The target is a lipocalin-like domain-containing protein from Chitinophagaceae.

Target sequence: MKHTLILLLTTILVVTACNTNNVRGDLKNRREMLQSSNWKLESATANGGGTSFPKCQDDNYYNFEPGGTGRYEEGTDNCLDSTGTGNAPTYTPFIWQMTGDLRYIYIMNYGGDPEKRLEWQILDMNFEVLTVRQMIQVDGIDIRLDMRYKALSK

Starting minibinder sequence: MSKEELLKKFKRYSGDFFKDEEKTKKFYEELKSGNYSLEEIKEKIKSYMKKNVKDGANGYIILYQLLFNL

Computed backbone of the complex, before any changes:
Amino acid sequence: MKHTLILLLTTILVVTACNTNNVRGDLKNRREMLQSSNWKLESATANGGGTSFPKCQDDNYYNFEPGGTGRYEEGTDNCLDSTGTGNAPTYTPFIWQMTGDLRYIYIMNYGGDPEKRLEWQILDMNFEVLTVRQMIQVDGIDIRLDMRYKALSK
Amino acid sequence: MSKEELLKKFKRYSGDFFKDEEKTKKFYEELKSGNYSLEEIKEKIKSYMKKNVKDGANGYIILYQLLFNL
């Protein structure tokens, strides 16, 4: 009986600690999570309706580098190569910041253009999934664009 | 954004967003060879998208984002 109770208590503590670390996603680790993987778009909705993206984006991914630089990589099927010659850039550079409250990602200076910026609200984040919300305007109509990214190994 | 950049983006994405490949190719070639201002090209593209994009409003929204906001 005493050994059985000790084993049960030990097992419960181990399981609880593992579940806490795996289930919650830690806000303090969000910068580490963002920088540790490449991020491939898996799905998106516009005002709750499913959307599709160009096929050339299927191998695209974001790389958020330490120090606040980043790249949107085109992969083998390069969306920027409209002629198929292989002479187009293979990525678009940008600058990024995560806010101090760890709730927003700003992507700035996209392609070297200081007027091109994105605000991503983090809806969910762990080492495997990044779900963000971007508010955009299309013909003066506010659109809620929700995007789910999956982690890829660097 | 320049006319050349916008036209390159339109050509790049058009195959995934429009059903009629030949109609879209003719539209693209008219924009490219015509003597239109950037603003005229933007308005012609928006009008073409409203009439021809696949997947209704969602297709329009994503292509708009790709062409005009990014």
């Amino acid at each position: 009986m005493k050994h059985t109770l000790i084993l049960l208590l030990t097992t419960i503590l181990v399981v609880t600690a593992c579940n806490t670390n795996n289930v919650r996603g830690d806000l303090k680790n969000r910068r580490e999570m963002l920088q540790s993987s490449n991020w491939k778009l898996e799905s998106a909705t516009a005002n709750g309706g499913g959307t599709s993206f160009p096929k050339c984006q299927d191998d695209n991914y974001y790389n958020f580098e330490p120090g606040g630089t980043g790249r949107y990589e085109e992969g083998t099927d390069n969306c920027l190569d409209s002629t198929g010659t292989g002479n187009a850039p293979t990525y678009t550079p940008f600058i990024w910041q995560m806010t101090g409250d760890l709730r927003y990602i700003y992507i700035m200076n996209y392609g070297g253009d200081p007027e091109k910026r994105l605000e991503w609200q983090i809806l969910d984040m762990n080492f495997e999934v990044l779900t963000v919300r971007q508010m955009i305007q299309v013909d003066g109509i506010d659109i809620r664009l929700d995007m789910r990214y999956k982690a890829l190994s660097k | 954004m320049s006319k050349e950049e916008l036209l390159k983006k339109f050509k790049r994405y058009s195959g995934d967003f429009f059903k009629d490949e030949e109609k879209t190719k003719k539209f693209y070639e008219e924009l490219k060879s015509g003597n239109y201002s950037l603003e005229e090209i933007k308005e012609k593209i928006k009008s073409y998208m409203k009439k021809n994009v696949k997947d209704g409003a969602n297709g329009y929204i994503i292509l708009y984002q790709l062409l005009f906001n990014l």

All structures and binding outcomes described here are computational predictions, and none has been measured.

With K46L, the first step, the predicted affinity of the binder for the target falls. Binder Lys46, in helix 3, only grazes target Asp139, and leucine there makes no lasting contact. Binder Lys50 gains a salt bridge to Asp139, but this does not compensate. A plausible cause is the removal of a positive charge near an acidic target loop. The starting design remains the current lead.

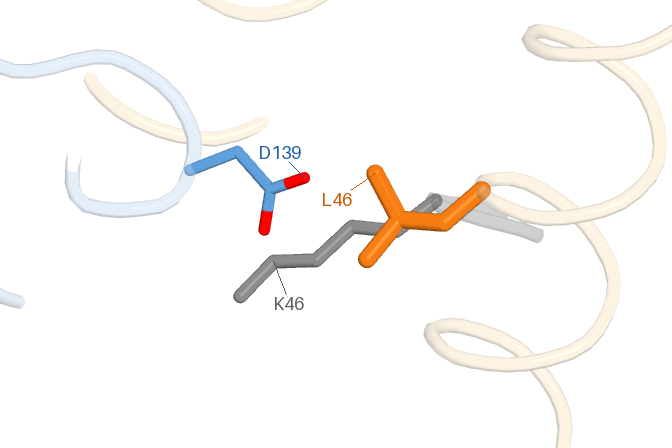
Binder edit K46L beside target Asp139, with the old side chain in gray, the new one in orange and the target in blue. In every panel, a dashed line is a polar contact in that particular model; a bond that most other predictions lack is treated as absent in the text.

N58I is evaluated next, and the computed effect on binding is unfavorable. Binder Asn58, in helix 4, rests against target Gly49 and Thr51 and hydrogen-bonds to the backbone of Gly50. Isoleucine cannot form that bond and lies against target Ala44, Thr45, Ala46 and Thr51. The binder shifts: its Arg12 and Tyr13 find new partners, but Tyr13 and Asp16 leave target Pro54, and Asp16 loses its bond to the target Lys55 backbone. A polar side chain at position 58 may therefore help to orient the whole binder. The edit is dropped.

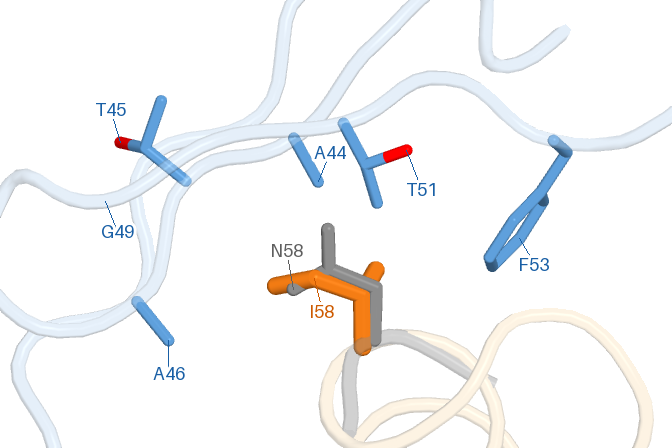
N58I with target Ala44, Thr45, Ala46, Gly49 and Thr51, the old binder superimposed on the new pose.

The modelled interaction between the target and the Y13H variant suffers severely. Binder Tyr13, in helix 1, lies against target Pro54, Cys56 and Cys79; with histidine, the binder can no longer be placed reliably. The smaller, more polar ring probably covers this nonpolar patch less well. The current lead keeps Tyr13.

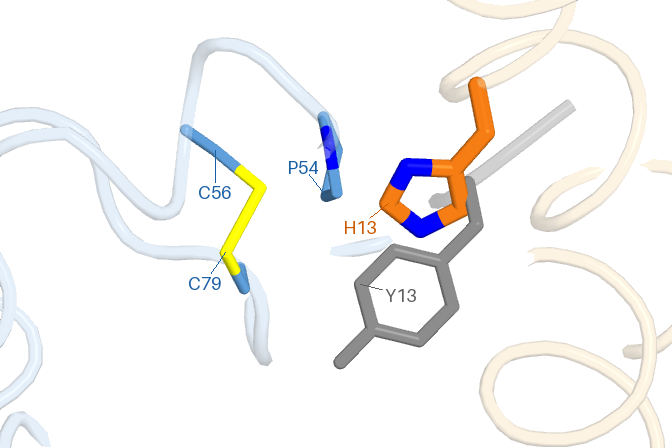
Y13H beside target Pro54, Cys56 and Cys79.

What D16V does is sharply reduce predicted binding. Binder Asp16, a turn along helix 1 from Tyr13, touches target Pro54 and Lys55 and hydrogen-bonds to the Lys55 backbone. The valine variant has no well-defined bound arrangement. Its side chain cannot accept a hydrogen bond, and the loss of this polar anchor may contribute, as may its branched shape. The edit is discarded.

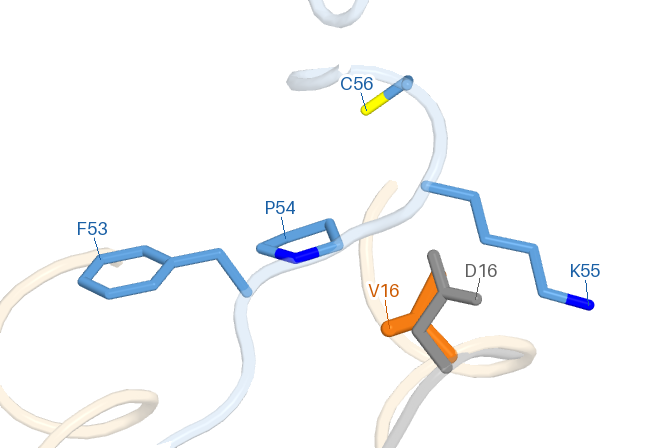
D16V with target Phe53, Pro54, Lys55 and Cys56, the variant superimposed on the earlier design's pose.

For this binder, N69Y is expected to hinder binding. Binder Asn69, at the end of helix 4, only brushes target Ile136 and Gln137. Tyrosine reaches a different patch, hydrogen-bonding to target Tyr62 and contacting Tyr72 and Tyr110, while binder Lys50 pairs with target Asp139. However, binder Asp16 loses its bond to the target Lys55 backbone, which suggests that the new contacts come at the expense of the fit of helix 1. Asn69 stays.

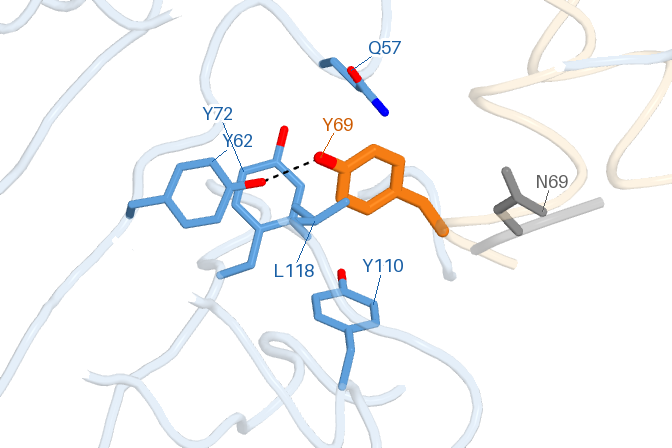
N69Y with target Tyr62, Tyr72 and Tyr110, the old binder superimposed on the new pose.

Y64V leaves the design a much weaker binder in the prediction. Binder Tyr64, in helix 4, leans on target Val138, and with valine the placement of the binder becomes uncertain. Valine is hydrophobic but may be too short to span the gap, and its branching near the backbone is poorly suited to a helix. The current lead is unchanged.

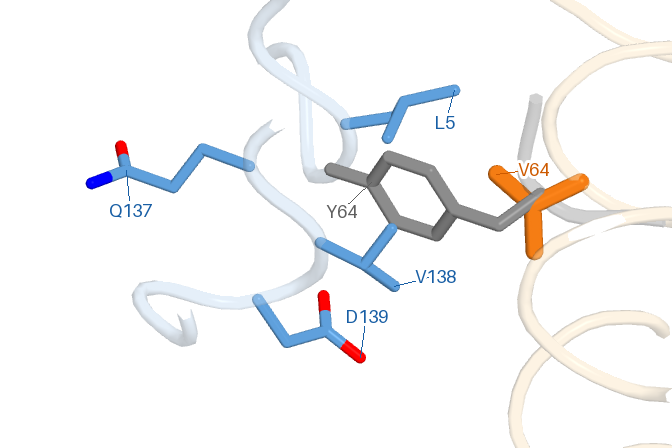
Y64V near target Gln137, Val138 and Asp139.

With K46M, the computed affinity stays about where it was. Methionine, like the lysine it replaces, makes only marginal contact with target Asp139. Around that aspartate, binder Lys50 gains a salt bridge and binder Tyr64 gains packing, while binder Tyr60 loses it. Methionine and leucine both remove the charge at position 46, so charge alone cannot explain the K46L result; a flexible, unbranched chain may simply fit better. The edit is not carried forward.

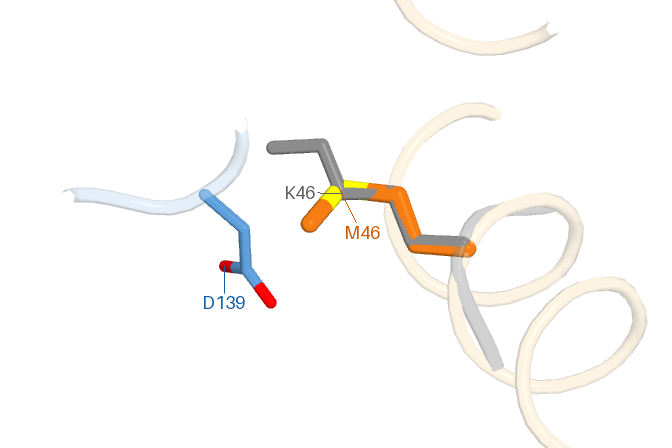
K46M beside target Asp139.

The next step evaluates L70D, and the prediction is strongly unfavorable. Binder Leu70, the C-terminal residue, hydrogen-bonds through its backbone to target Lys116 and rests against target Leu118. The aspartate variant yields no dependable complex. Although an acid could in principle pair with Lys116, it also puts a charge beside the nonpolar Leu118, which may be the cost. Leu70 is retained.

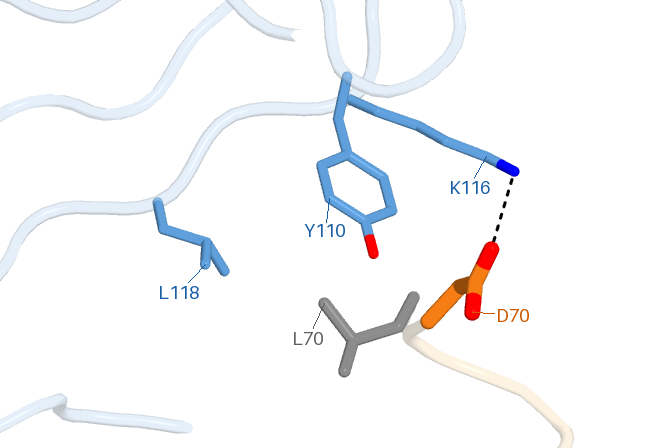
L70D with target Tyr110, Lys116 and Leu118.

The predicted interaction between the target and the L70E variant also suffers greatly. Glutamate reaches farther than aspartate, yet the binder again has no clear position on the target. Reach is thus unlikely to be the problem. Both acids replace the hydrophobic group that meets target Leu118 and add negative charge beside the terminal carboxylate, and either change could matter. The edit is dropped.

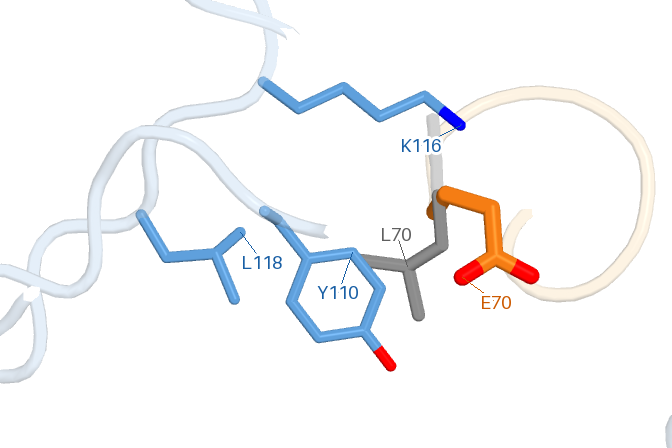
L70E with target Tyr110, Lys116 and Leu118.

What I62A does, in essence, is leave modelled binding as it was. Binder Ile62, in helix 4, contacts target Thr51, whereas alanine contacts the adjacent Ser52. Binder Arg12 also picks up target Ser82. A bulky hydrophobic side chain seems dispensable opposite this small, polar stretch of target loop. With no gain, the current lead keeps Ile62.

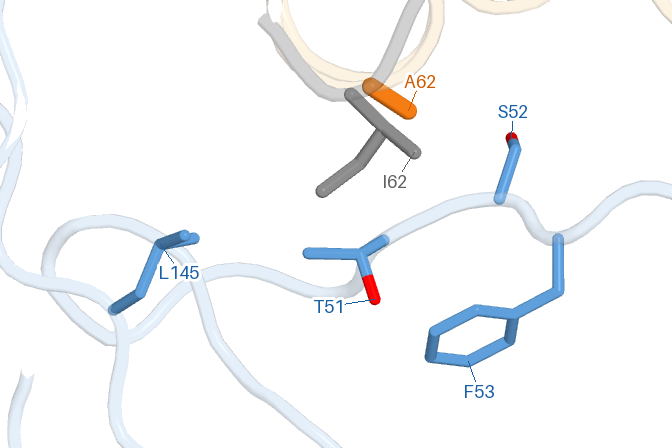
I62A with target Thr51, Ser52, Phe53 and Leu145.

For this binder, R12K hinders predicted binding. Binder Arg12, in helix 1, lies against target Cys79, and the lysine variant cannot be positioned with confidence. Because the positive charge is preserved, the result points to something particular to arginine, such as its greater reach or its flat guanidinium group, which can both pack and donate hydrogen bonds. Arg12 stays.

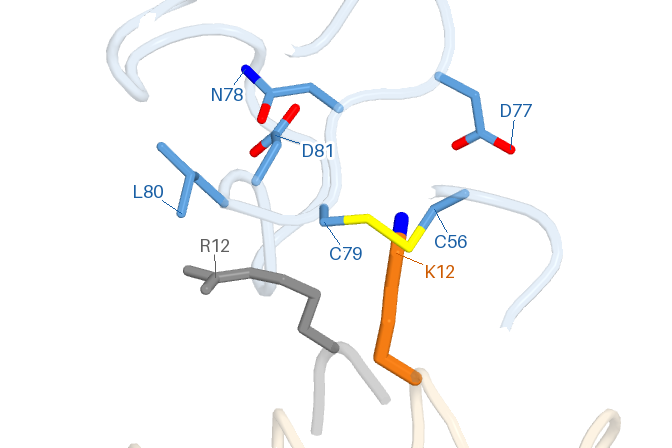
R12K with target Cys56, Asp77, Asn78 and Cys79.

R12W leaves the design a far weaker binder, as computed. The contact of binder Arg12 with target Cys79 gives way to a complex too uncertain to interpret. Tryptophan offers a flat surface but is bulky, rigid and uncharged, and so may be a poor match for a target loop that carries Asp77 and Asp81. The edit is discarded.

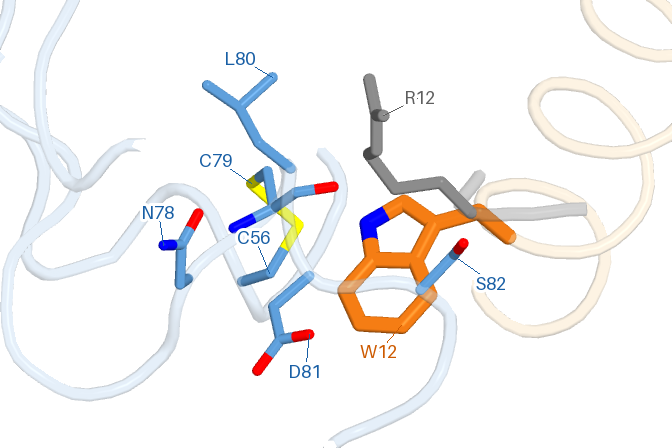
R12W with target Cys56, Asn78, Cys79, Asp81 and Ser82.

With N58Q, the predicted affinity rises substantially. Binder Asn58 hydrogen-bonds to the backbone of target Gly50. Glutamine keeps that bond and the packing against target Gly49 and Thr51, and it adds bonds to the backbones of target Ala46 and Gly49. Binder Arg12 also gains contact with target Ser82. Glycine-rich loops leave their backbone accessible, and the extra methylene probably lets the amide reach more of it. The N58Q variant becomes the current lead, and later edits are made on top of it.

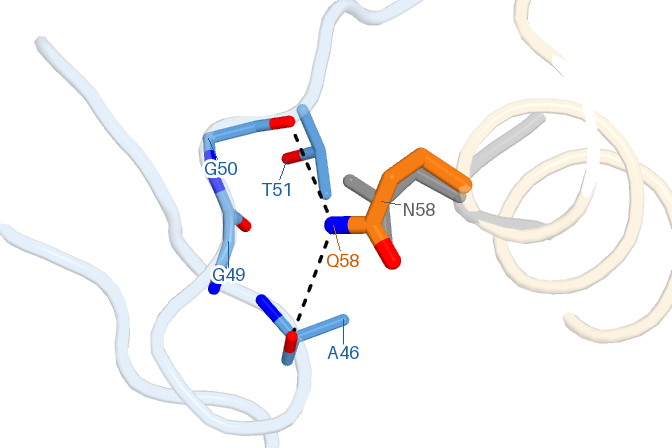
N58Q with target Ala46, Gly49, Gly50 and Thr51.

M49R is then evaluated, and its modelled effect on binding is highly unfavorable. Binder Met49, in helix 3, has no persistent target contact, whereas arginine forms a salt bridge with target Asp139. The binder shifts, however. Its Lys8 meets target Thr83, its Arg12 leaves target Cys79, and its Gln58 loses the bonds to target Ala46 and Gly49. The new ion pair appears to be made at the price of more valuable contacts. Met49 is retained.

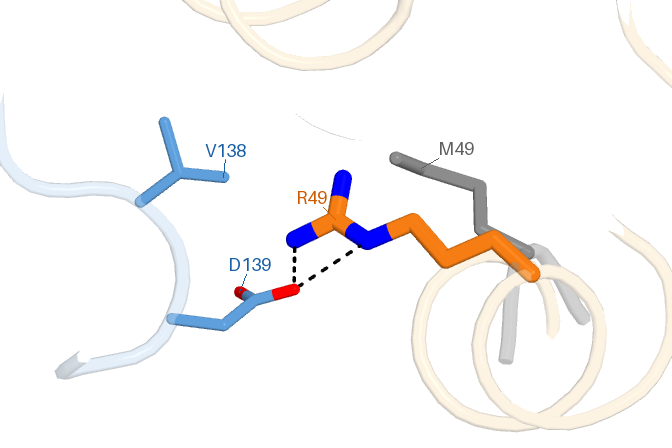
M49R beside target Val138 and Asp139.

The computed interaction between the target and the G34N variant suffers badly. Position 34 lies in a binder loop, where neither glycine nor asparagine has a steady contact with the target. Even so, binder Gln58 loses its bond to the target Gly49 backbone. The contacts do not explain how so remote an edit acts, although glycine may permit a turn that sets the arrangement of the helices. The current lead keeps Gly34.

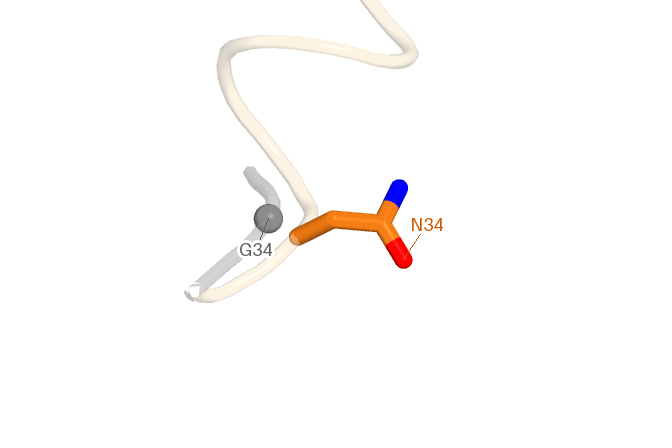
G34N, with no target residue near enough to be drawn.

What F17Y does is greatly reduce expected binding. Binder Phe17, in helix 1, sits against target Pro54. Tyrosine preserves this contact and adds a hydrogen bond to the target Ser52 backbone. Meanwhile, binder Arg12 loses target Ser82, and binder Gln58 loses both its bond to target Gly49 and its packing against Thr51. Making room for the hydroxyl seems to disturb the surrounding interface. The edit is dropped.

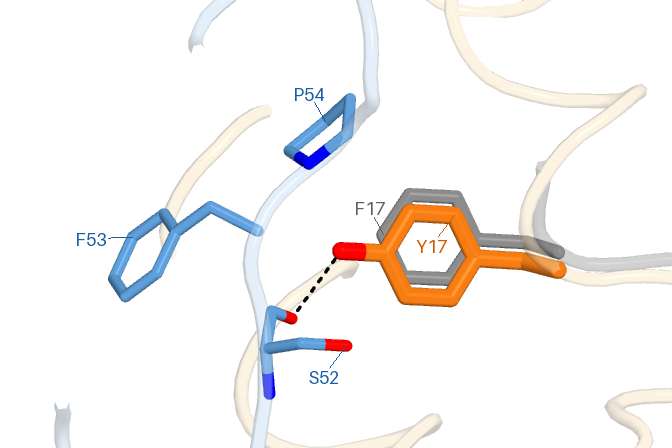
F17Y with target Ser52, Phe53 and Pro54.

For this binder, D16E is predicted to hinder binding severely. Glutamate reproduces the contacts of binder Asp16 with target Pro54 and Lys55, including the backbone hydrogen bond. The losses occur elsewhere: binder Arg12 and Tyr13 part from target Cys79, and binder Gln58 no longer bonds to target Gly49. Making the same bond with a longer side chain may nudge helix 1 out of place. Taken with D16V, this suggests that both polarity and length matter here. Asp16 stays.

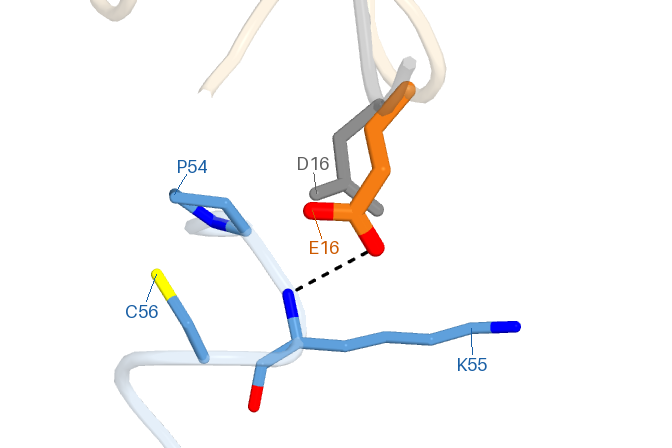
D16E with target Pro54, Lys55 and Cys56.

K50R leaves the design a stronger binder in the prediction. Binder Lys50, in helix 3, scarcely reaches target Asp139. Arginine forms a salt bridge with it, and binder Lys46 now does so too. The longer side chain and its guanidinium group probably meet the carboxylate from where the helix already sits, since no contact is lost, in contrast to M49R. The variant, carrying N58Q and K50R, becomes the current lead.

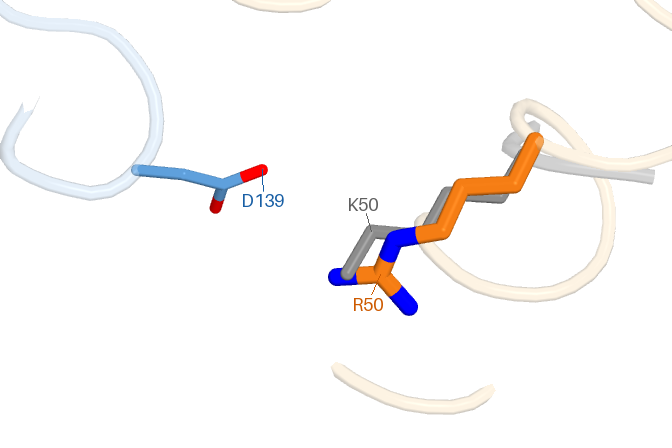
K50R beside target Asp139.

With G34N, now made on this current lead, the predicted affinity again falls steeply. As before, neither residue at binder position 34 holds a contact with the target, and binder Gln58 loses its bond to the target Gly49 backbone. The repetition supports an indirect, structural role for the glycine, though the contacts do not reveal the mechanism. The edit is discarded.

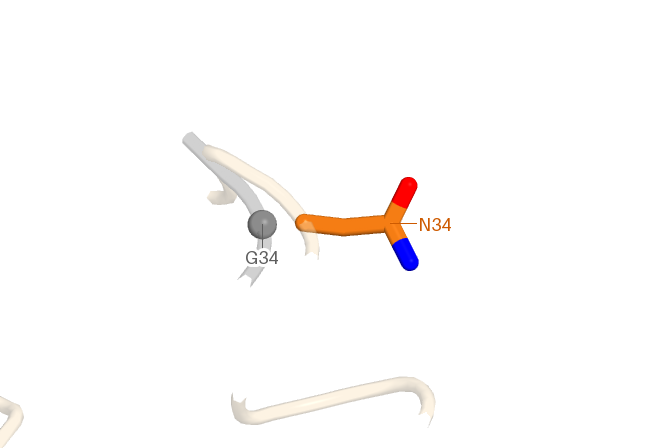
G34N in close-up, with no target residue within drawing range.

The best design overall carries K50R and N58Q. It is predicted to bind far better than the starting design, and its interface is modelled with confidence.

Final sequence: MSKEELLKKFKRYSGDFFKDEEKTKKFYEELKSGNYSLEEIKEKIKSYMRKNVKDGAQGYIILYQLLFNL

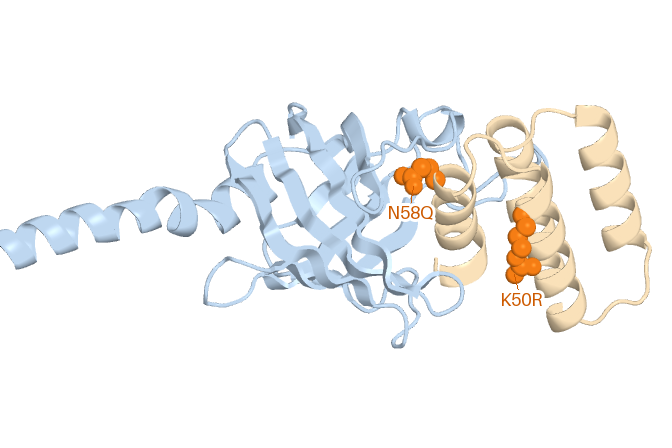
The whole final complex, with the target in pale blue, the binder in pale orange and the side chains changed by K50R and N58Q as orange spheres.

The predictions favor a binder that holds this target through helices 1 and 4, with charged support from helix 3. In helix 1, they favor aromatic packing against target Pro54, from tyrosine at binder position 13, which also covers target Cys56 and Cys79, and from phenylalanine at position 17. Position 16 is best served by the short aspartate, bonded to the target Lys55 backbone. Position 12 calls for arginine, which in the final complex lies against target Cys56, Cys79 and Ser82, pairs with Asp77 and bonds to the Asn78 backbone.

In helix 4, the predictions favor glutamine at position 58, an amide long enough to engage the backbone of the target's glycine-rich loop, and tyrosine at position 64, against target Val138. Binder Tyr60, Ile61, Gln65 and Leu66 also line the interface but are untested, while position 62 tolerates alanine. In helix 3, arginine at position 50 and lysine at position 46 suit target Asp139.

The predictions disfavor acids in place of binder Leu70, leucine at position 46, isoleucine at position 58 and asparagine in place of the loop residue Gly34. They also caution against seemingly conservative edits in helix 1, such as R12K, D16E and F17Y, and against new contacts that displace existing ones, as with M49R and N69Y. The edits they reward lengthen a side chain modestly and keep its chemistry, so that it reaches a nearby polar partner while the rest of the interface stays in place.